Fitting a helical minibinder to a basic surface of RsmD

How can a small protein grip a surface where long, flexible, positively charged side chains lie beside a helix rich in alanine and glycine? Charged groups are costly to take out of water, and small residues offer little to hold. That was the problem posed by this site on RsmD, a 16S rRNA guanine methyltransferase from a gammaproteobacterium.

The target sequence: MELPLPVPVAQRNRPVGSRADGRIRIIGGKWKGRKLDVADRPGLRPSMDRVRETLFAWLGGDVVDRRVLDLFAGTGALSFEALSRGAASAPLIERDRAAAGVLKAAATRLGANCRVHVASAPQWVRRQREWHWDLVFVDPPFDTRLGAETLGLLRGRDVLVYFEEADAGTRGGRDADTEDLPGWETLRESRAGACRFRLLRPAGAVARLAPVPGRC

The starting minibinder, of 93 residues: DEEEEELFDKYFDALASYTYDALEELEEEGKFSEDEEGEEKEEDVMIDLTLELVRVMVDYLDQGPDINDEEDYDEFLEFLDKAVKKFKKRVRQ

Predicted starting complex, target first:
Amino acid sequence: MELPLPVPVAQRNRPVGSRADGRIRIIGGKWKGRKLDVADRPGLRPSMDRVRETLFAWLGGDVVDRRVLDLFAGTGALSFEALSRGAASAPLIERDRAAAGVLKAAATRLGANCRVHVASAPQWVRRQREWHWDLVFVDPPFDTRLGAETLGLLRGRDVLVYFEEADAGTRGGRDADTEDLPGWETLRESRAGACRFRLLRPAGAVARLAPVPGRC
Amino acid sequence: DEEEEELFDKYFDALASYTYDALEELEEEGKFSEDEEGEEKEEDVMIDLTLELVRVMVDYLDQGPDINDEEDYDEFLEFLDKAVKKFKKRVRQ
């Protein structure tokens, strides 16, 4: 299968988000405007620009020097954005080999301080003998079981968690099962399109990892 | 697993080498101007070639090559070489 020829990026007014030569662009930081590769794999969807803009507005300068862990890296949009804005490191966990290859290529092209691991996120987390990360991205595919499982594995750790899940499009009352996140407190929450996303901290935590209030 | 990750890394390193060599050759042929437009074209070309070569690598890895089998590795390199040559023809047109 042949890839399409490169298309000029003169169309600055088109939404970034994925499809018609709509390669994702890093929104801010030292790599602002740089393109990310998108593997054409089933179920691999980049985060919307609005989602990334909102998350990094919530984090503000608190992202600087964070040790990020991206457990469902996908296109890498969240982690490359974090690194662009000053995160210290961001290991990328991705089970899909094609997506992982694209991630490694992007990391190499950017000179990014991140390792790409071809692995299942729950299994990868269970293998860790020591814990080195204080900001964790949990953006699983539409299987909410993986989200809940992963949050369960992270319980008890002193980490800030970004959790993204499908918003079923049902207004009001859908997905009541995902409203209760045992062991976690919601610091921020928003929705965009078919996506619901939250910034979480451990329940009962002293404000060790709470973001310094920016403005959202 | 650890062995699968090691195999992936080994094959990716070859992919990266072929990608950079091809881009260097195209740059020496004057395919990318030194201004912002040329830098954007080079990035687009790198991305497109990367996507093609990742597909070659994944297709080959799905065949279950042995990390210690040099014939498997050499065959993979032949597939990379063919893909790069085909890609360069399209860019030169």

All structures and outcomes here came from computational prediction, not from measurement. Each step changed the parent sequence, meaning the best binder so far. The changed residues always belonged to the binder, and their partners to the target.

The first step was Glu52Arg, at a position in the binder's second helix that had no steady contact with the target. The variant ranked higher and became the parent sequence. The arginine found no steady partner either, although the binder shifted its pose, so direct contacts did not explain the gain.

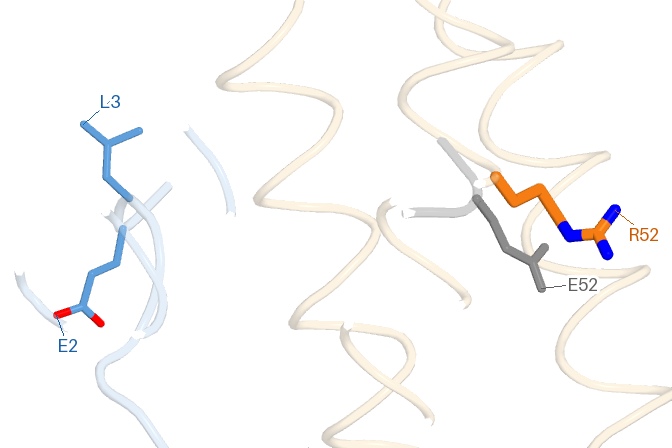
Glu52Arg, with the old side chain in gray, the new one in orange, and target residues Glu2 and Leu3 in blue. Throughout, dashed lines are the polar contacts of just the one model drawn; the discussion ignores those that don't recur across predictions.

The next step paired Glu40Asp with Met46Gln in the same helix. Glu40 had formed salt bridges with the target's Arg25 and Lys35, while Met46 had rested against Arg109. Predicted binding was stronger, and both changes were carried forward. Asp40 kept the bridge to Lys35 and added a backbone hydrogen bond with it, Gln46 stayed against Arg109, and the binder's Glu43 gained a hydrogen bond to the Lys35 backbone. The shorter acid may have let the helix settle closer to that target strand, though this step could not divide the credit.

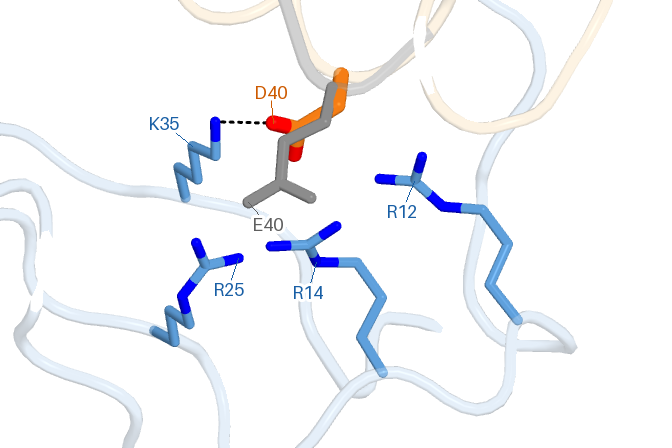
Glu40Asp, shown with target residues Arg12, Arg14, Arg25 and Lys35.

Leu51Arg was then combined with Phe76Asn. Leu51, in the second helix, had touched the target's Asp37 and Val102, whereas Phe76, in the third, had no lasting target contact. The calculation strongly disfavored the pair. In a shifted pose, Arg51 formed a salt bridge with Asp37, but the binder's Phe12 left Ala105 and Asp40 lost its backbone hydrogen bond. Removing an aromatic ring might have disturbed the binder's own packing, but neither change was tested alone.

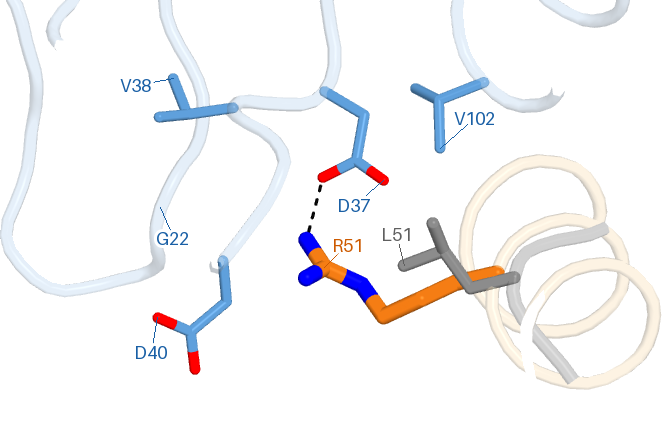
Leu51Arg, with target residues including Asp37 and Val102.

Phe12Glu and Gln46His came next. Phe12, in the first helix, had lain against the target's Lys104 and Ala105, and Gln46 against Arg109. This variant ranked far lower, and the prediction could not place it reliably. A glutamate near a lysine may look attractive, but it probably could not replace the ring's broad nonpolar surface. The histidine may also have contributed.

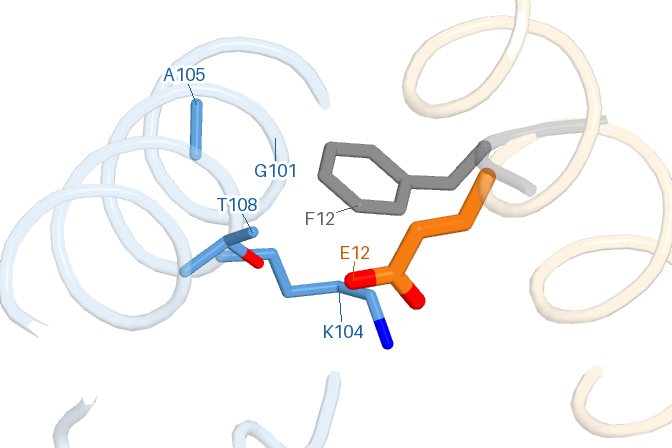
Phe12Glu, laid onto the parent's pose, with target residues Gly101, Lys104, Ala105 and Thr108.

Another step brought Asp40His, Asp44Glu and Gln46Met into the second helix. Asp40 had held the target's Lys35, Asp44 had bridged to Arg23 and Lys35, and Gln46 had touched Arg109. Predicted binding was much weaker. Met46 still reached Arg109, but the binder moved, His40 and Glu44 had no steady partners, and its Glu43 lost hold of Arg34 and the Lys35 backbone. This suggested that the acidic cluster depended on geometry as well as charge.

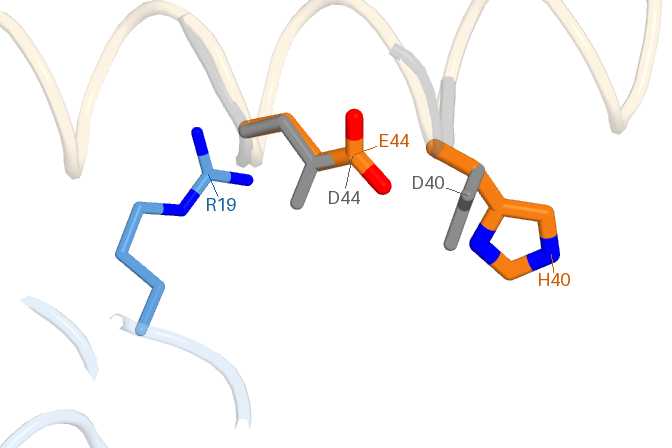
Asp44Glu and Asp40His, with the old binder laid onto the new pose, and target residue Arg19.

Phe8Trp was tried together with Gln46Ala. Phe8, in the first helix, had nestled among the target's Arg97, Ala100, Gly101 and Val118, while Gln46 had leaned on Arg109. The variant was predicted to bind worse. Trp8 made no steady contact, Ala46 only grazed Arg109, and the pose moved, costing the binder's Asp9 its salt bridge to Lys104 while Asp13 gained one. The larger ring perhaps did not fit, though trimming position 46 could also have mattered.

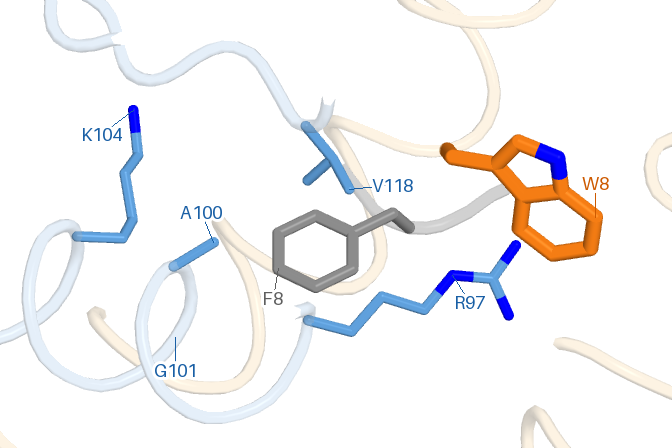
Phe8Trp, with target residues Arg97, Ala100, Gly101, Lys104 and Val118.

Thr50Asn changed a single residue in the second helix, where the threonine had sat against the target's Ala105. The design ranked far lower, with no dependable pose from which to read contacts. In this parent sequence, exchanging threonine's methyl and hydroxyl groups for a more polar amide may have spoiled the fit against the alanine.

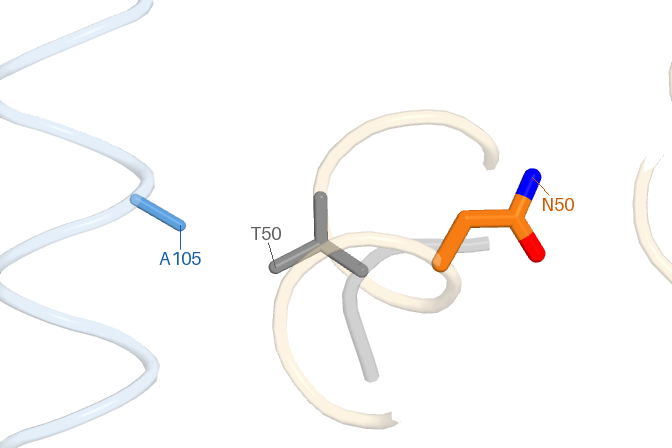
Thr50Asn, laid onto the parent's pose, with target residue Ala105.

The following step combined Tyr20Ser, Thr50Arg and Val58Tyr. Tyr20, in the first helix, had touched the target's Thr108. In the second, Thr50 had met Ala105, and Val58 had met Arg97 and Ala98. The combination was heavily disfavored by the calculation, and its placement was uncertain. Bulky side chains at positions 50 and 58 plausibly crowded the target helix, while serine offered less surface than tyrosine.

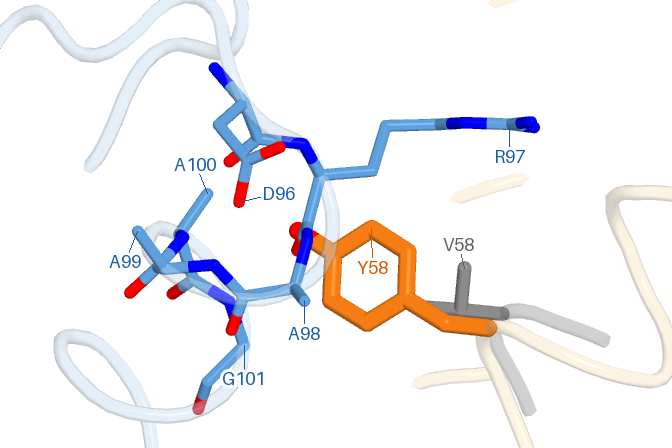
Val58Tyr, laid onto the parent's pose, with target residues Asp96 through Gly101.

Glu39Asp and Leu51Ile both lay in the second helix. Glu39 had lacked a steady partner, and Leu51 had contacted the target's Asp37 and Val102. The ranking was essentially unchanged, so the parent sequence stayed. Asp39 remained unengaged, and Ile51 touched Asp37 but not Val102, which suggested that the Val102 contact was dispensable.

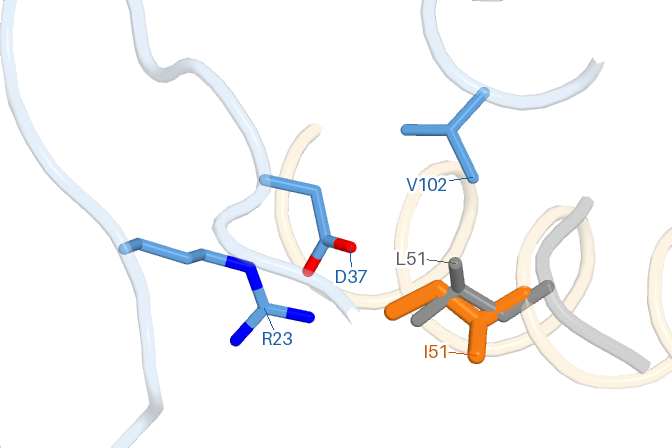
Leu51Ile, with target residues Arg23, Asp37 and Val102.

Asp40Gln put a neutral amide in place of the acid that had made a salt bridge and a backbone hydrogen bond with the target's Lys35. Predicted binding weakened. Gln40 hydrogen-bonded to Lys35, but the pose shifted, parting the binder's Phe8 from Gly101 and its Leu51 from Val102. The lost charge, the added length or both could have been responsible.

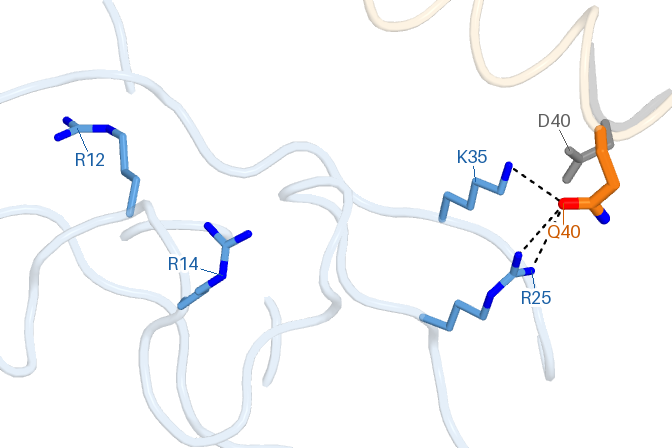
Asp40Gln, with target residues Arg12, Arg14, Arg25 and Lys35.

Ile47Met altered a second-helix residue that had lain among the target's Arg23, Lys35 and Arg109. The variant ranked about level with the parent sequence and was not kept. Methionine retained those neighbors and also reached Leu36 and Asp37, but in the shifted pose the binder's Asp44 and Leu51 lost some packing. Gains and losses may have cancelled.

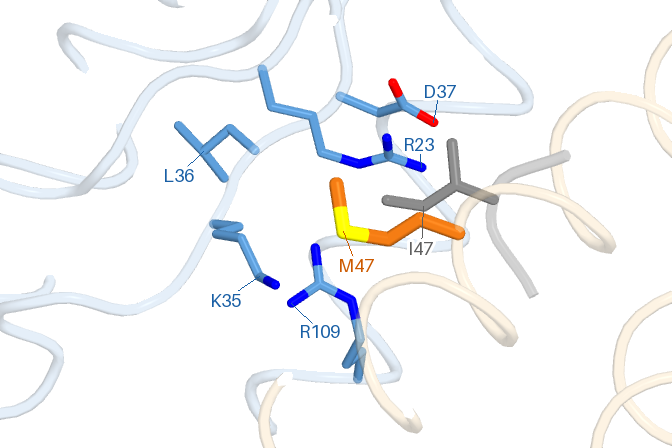
Ile47Met, with target residues Arg23, Lys35, Leu36, Asp37 and Arg109.

Phe12Tyr, Glu43Val and Asp44Asn arrived together. Phe12 had covered the target's Lys104 and Ala105. In the second helix, Glu43 had bridged to Arg34 and Arg109 and hydrogen-bonded to the Lys35 backbone, while Asp44 had paired with Arg23 and Lys35. This design was predicted to bind far worse, and no trustworthy pose emerged. Neutralizing acids that faced so basic a patch was a likely cause, although the tyrosine's effect could not be separated.

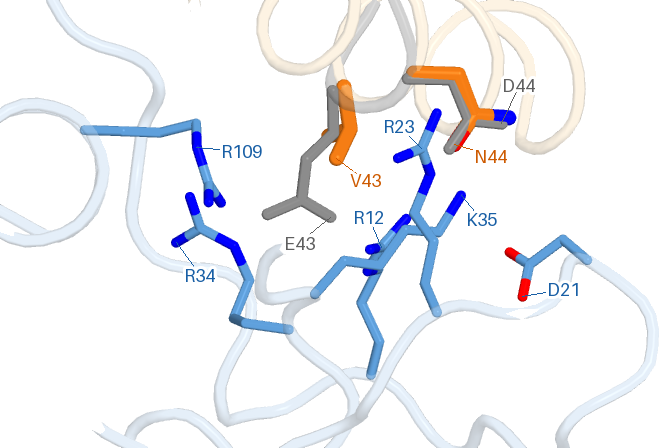
Glu43Val and Asp44Asn, laid onto the parent's pose, with target residues including Arg23, Arg34, Lys35 and Arg109.

Asp40Glu restored the starting residue where aspartate had engaged the target's Lys35 by salt bridge and backbone hydrogen bond. It ranked lower. Glu40 bridged to both Arg25 and Lys35, yet the backbone bond disappeared, the pose moved and the binder's Phe8 left Gly101. Because the charge was conserved, this pointed to side-chain length, and it supported a role for aspartate in the earlier gain.

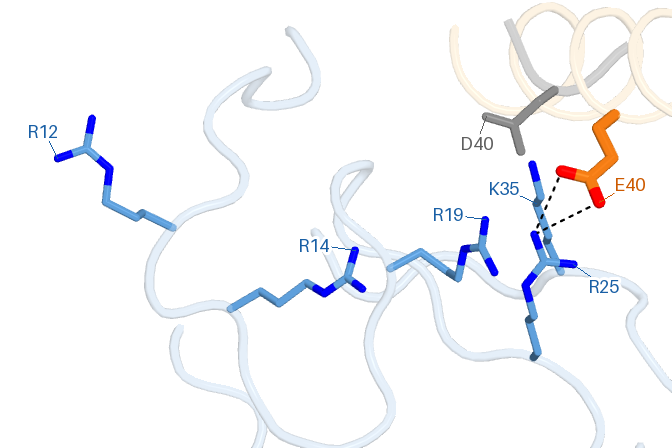
Asp40Glu, with target residues including Arg25 and Lys35.

Glu36Ala replaced a second-helix acid that had no steady contact with the target. Predicted binding was about the same, and the parent sequence was retained. Ala36 was likewise without a partner, and despite a shift that separated the binder's Phe8 from Gly101, this charge seemed to matter little.

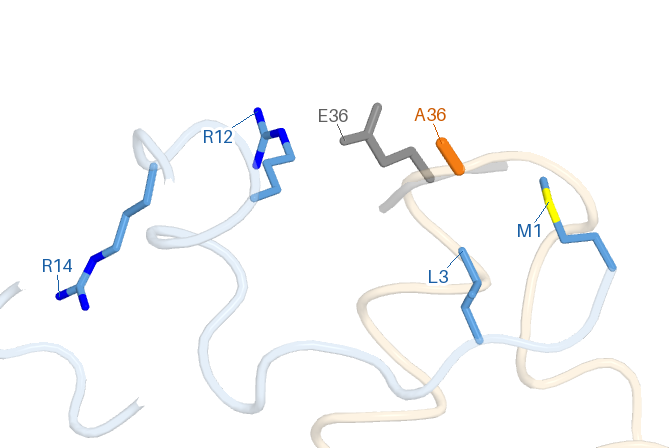
Glu36Ala, with target residues Met1, Leu3, Arg12 and Arg14.

Thr50Asn and Leu51Arg were then joined with Ile67Ala. Thr50 had touched the target's Ala105, Leu51 had touched Asp37 and Val102, and Ile67, in a loop, had no steady partner. The calculation favored this variant, which became the parent sequence. Asn50 lay against Ala105, and Arg51 formed a salt bridge with Asp37 despite the nearby positive charge of Arg23. The binder's Asp40 lost its backbone hydrogen bond. Thr50Asn alone had ranked far lower, as had Leu51Arg with Phe76Asn, even with the same salt bridge. Their effects therefore appeared to depend on the accompanying changes, in a way the contacts did not explain.

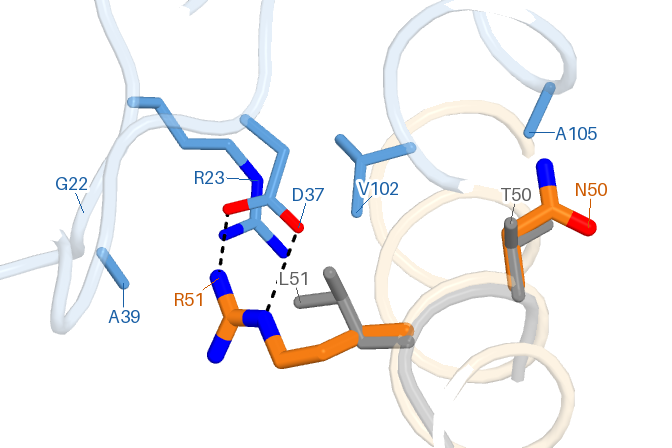
Leu51Arg and Thr50Asn, with target residues including Arg23, Asp37, Val102 and Ala105.

That design was the best overall. It carried Glu40Asp, Met46Gln, Thr50Asn, Leu51Arg, Glu52Arg and Ile67Ala, ranked far higher than the start, and had a confidently predicted interface.

The final sequence: DEEEEELFDKYFDALASYTYDALEELEEEGKFSEDEEGEDKEEDVQIDLNRRLVRVMVDYLDQGPDANDEEDYDEFLEFLDKAVKKFKKRVRQ

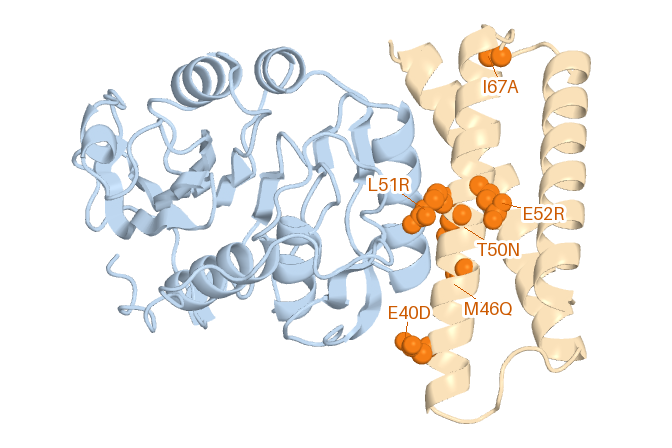
The final complex, with the target in pale blue, the binder in pale orange, and side chains that differ from the start as orange spheres.

What the predictions favored against this target was, above all, a binder with well-placed acids. The binder's Asp40, Glu43, Asp44 and Asp48 met the target's Arg23, Arg25, Arg34, Lys35 and Arg109, with aspartate preferred over glutamate or glutamine at position 40. Its Asp9 and Asp62 paired with Lys104 and Arg97. Nonpolar contact along the target helix came from the binder's Phe8 and Phe12 and its compact Val54 and Val58, while isoleucine or methionine served at position 47, beside Gln46 on Arg109. Asn50 against Ala105 and Arg51 opposite Asp37 were favored only when they came together with Ala67.

The predictions argued against neutralizing or lengthening the clustered acids, replacing the interface phenylalanines, or putting bulky residues against the target's alanines, though most of those warnings came from combined changes. An added salt bridge did not by itself ensure stronger predicted binding, and each side chain had to be judged in the sequence around it.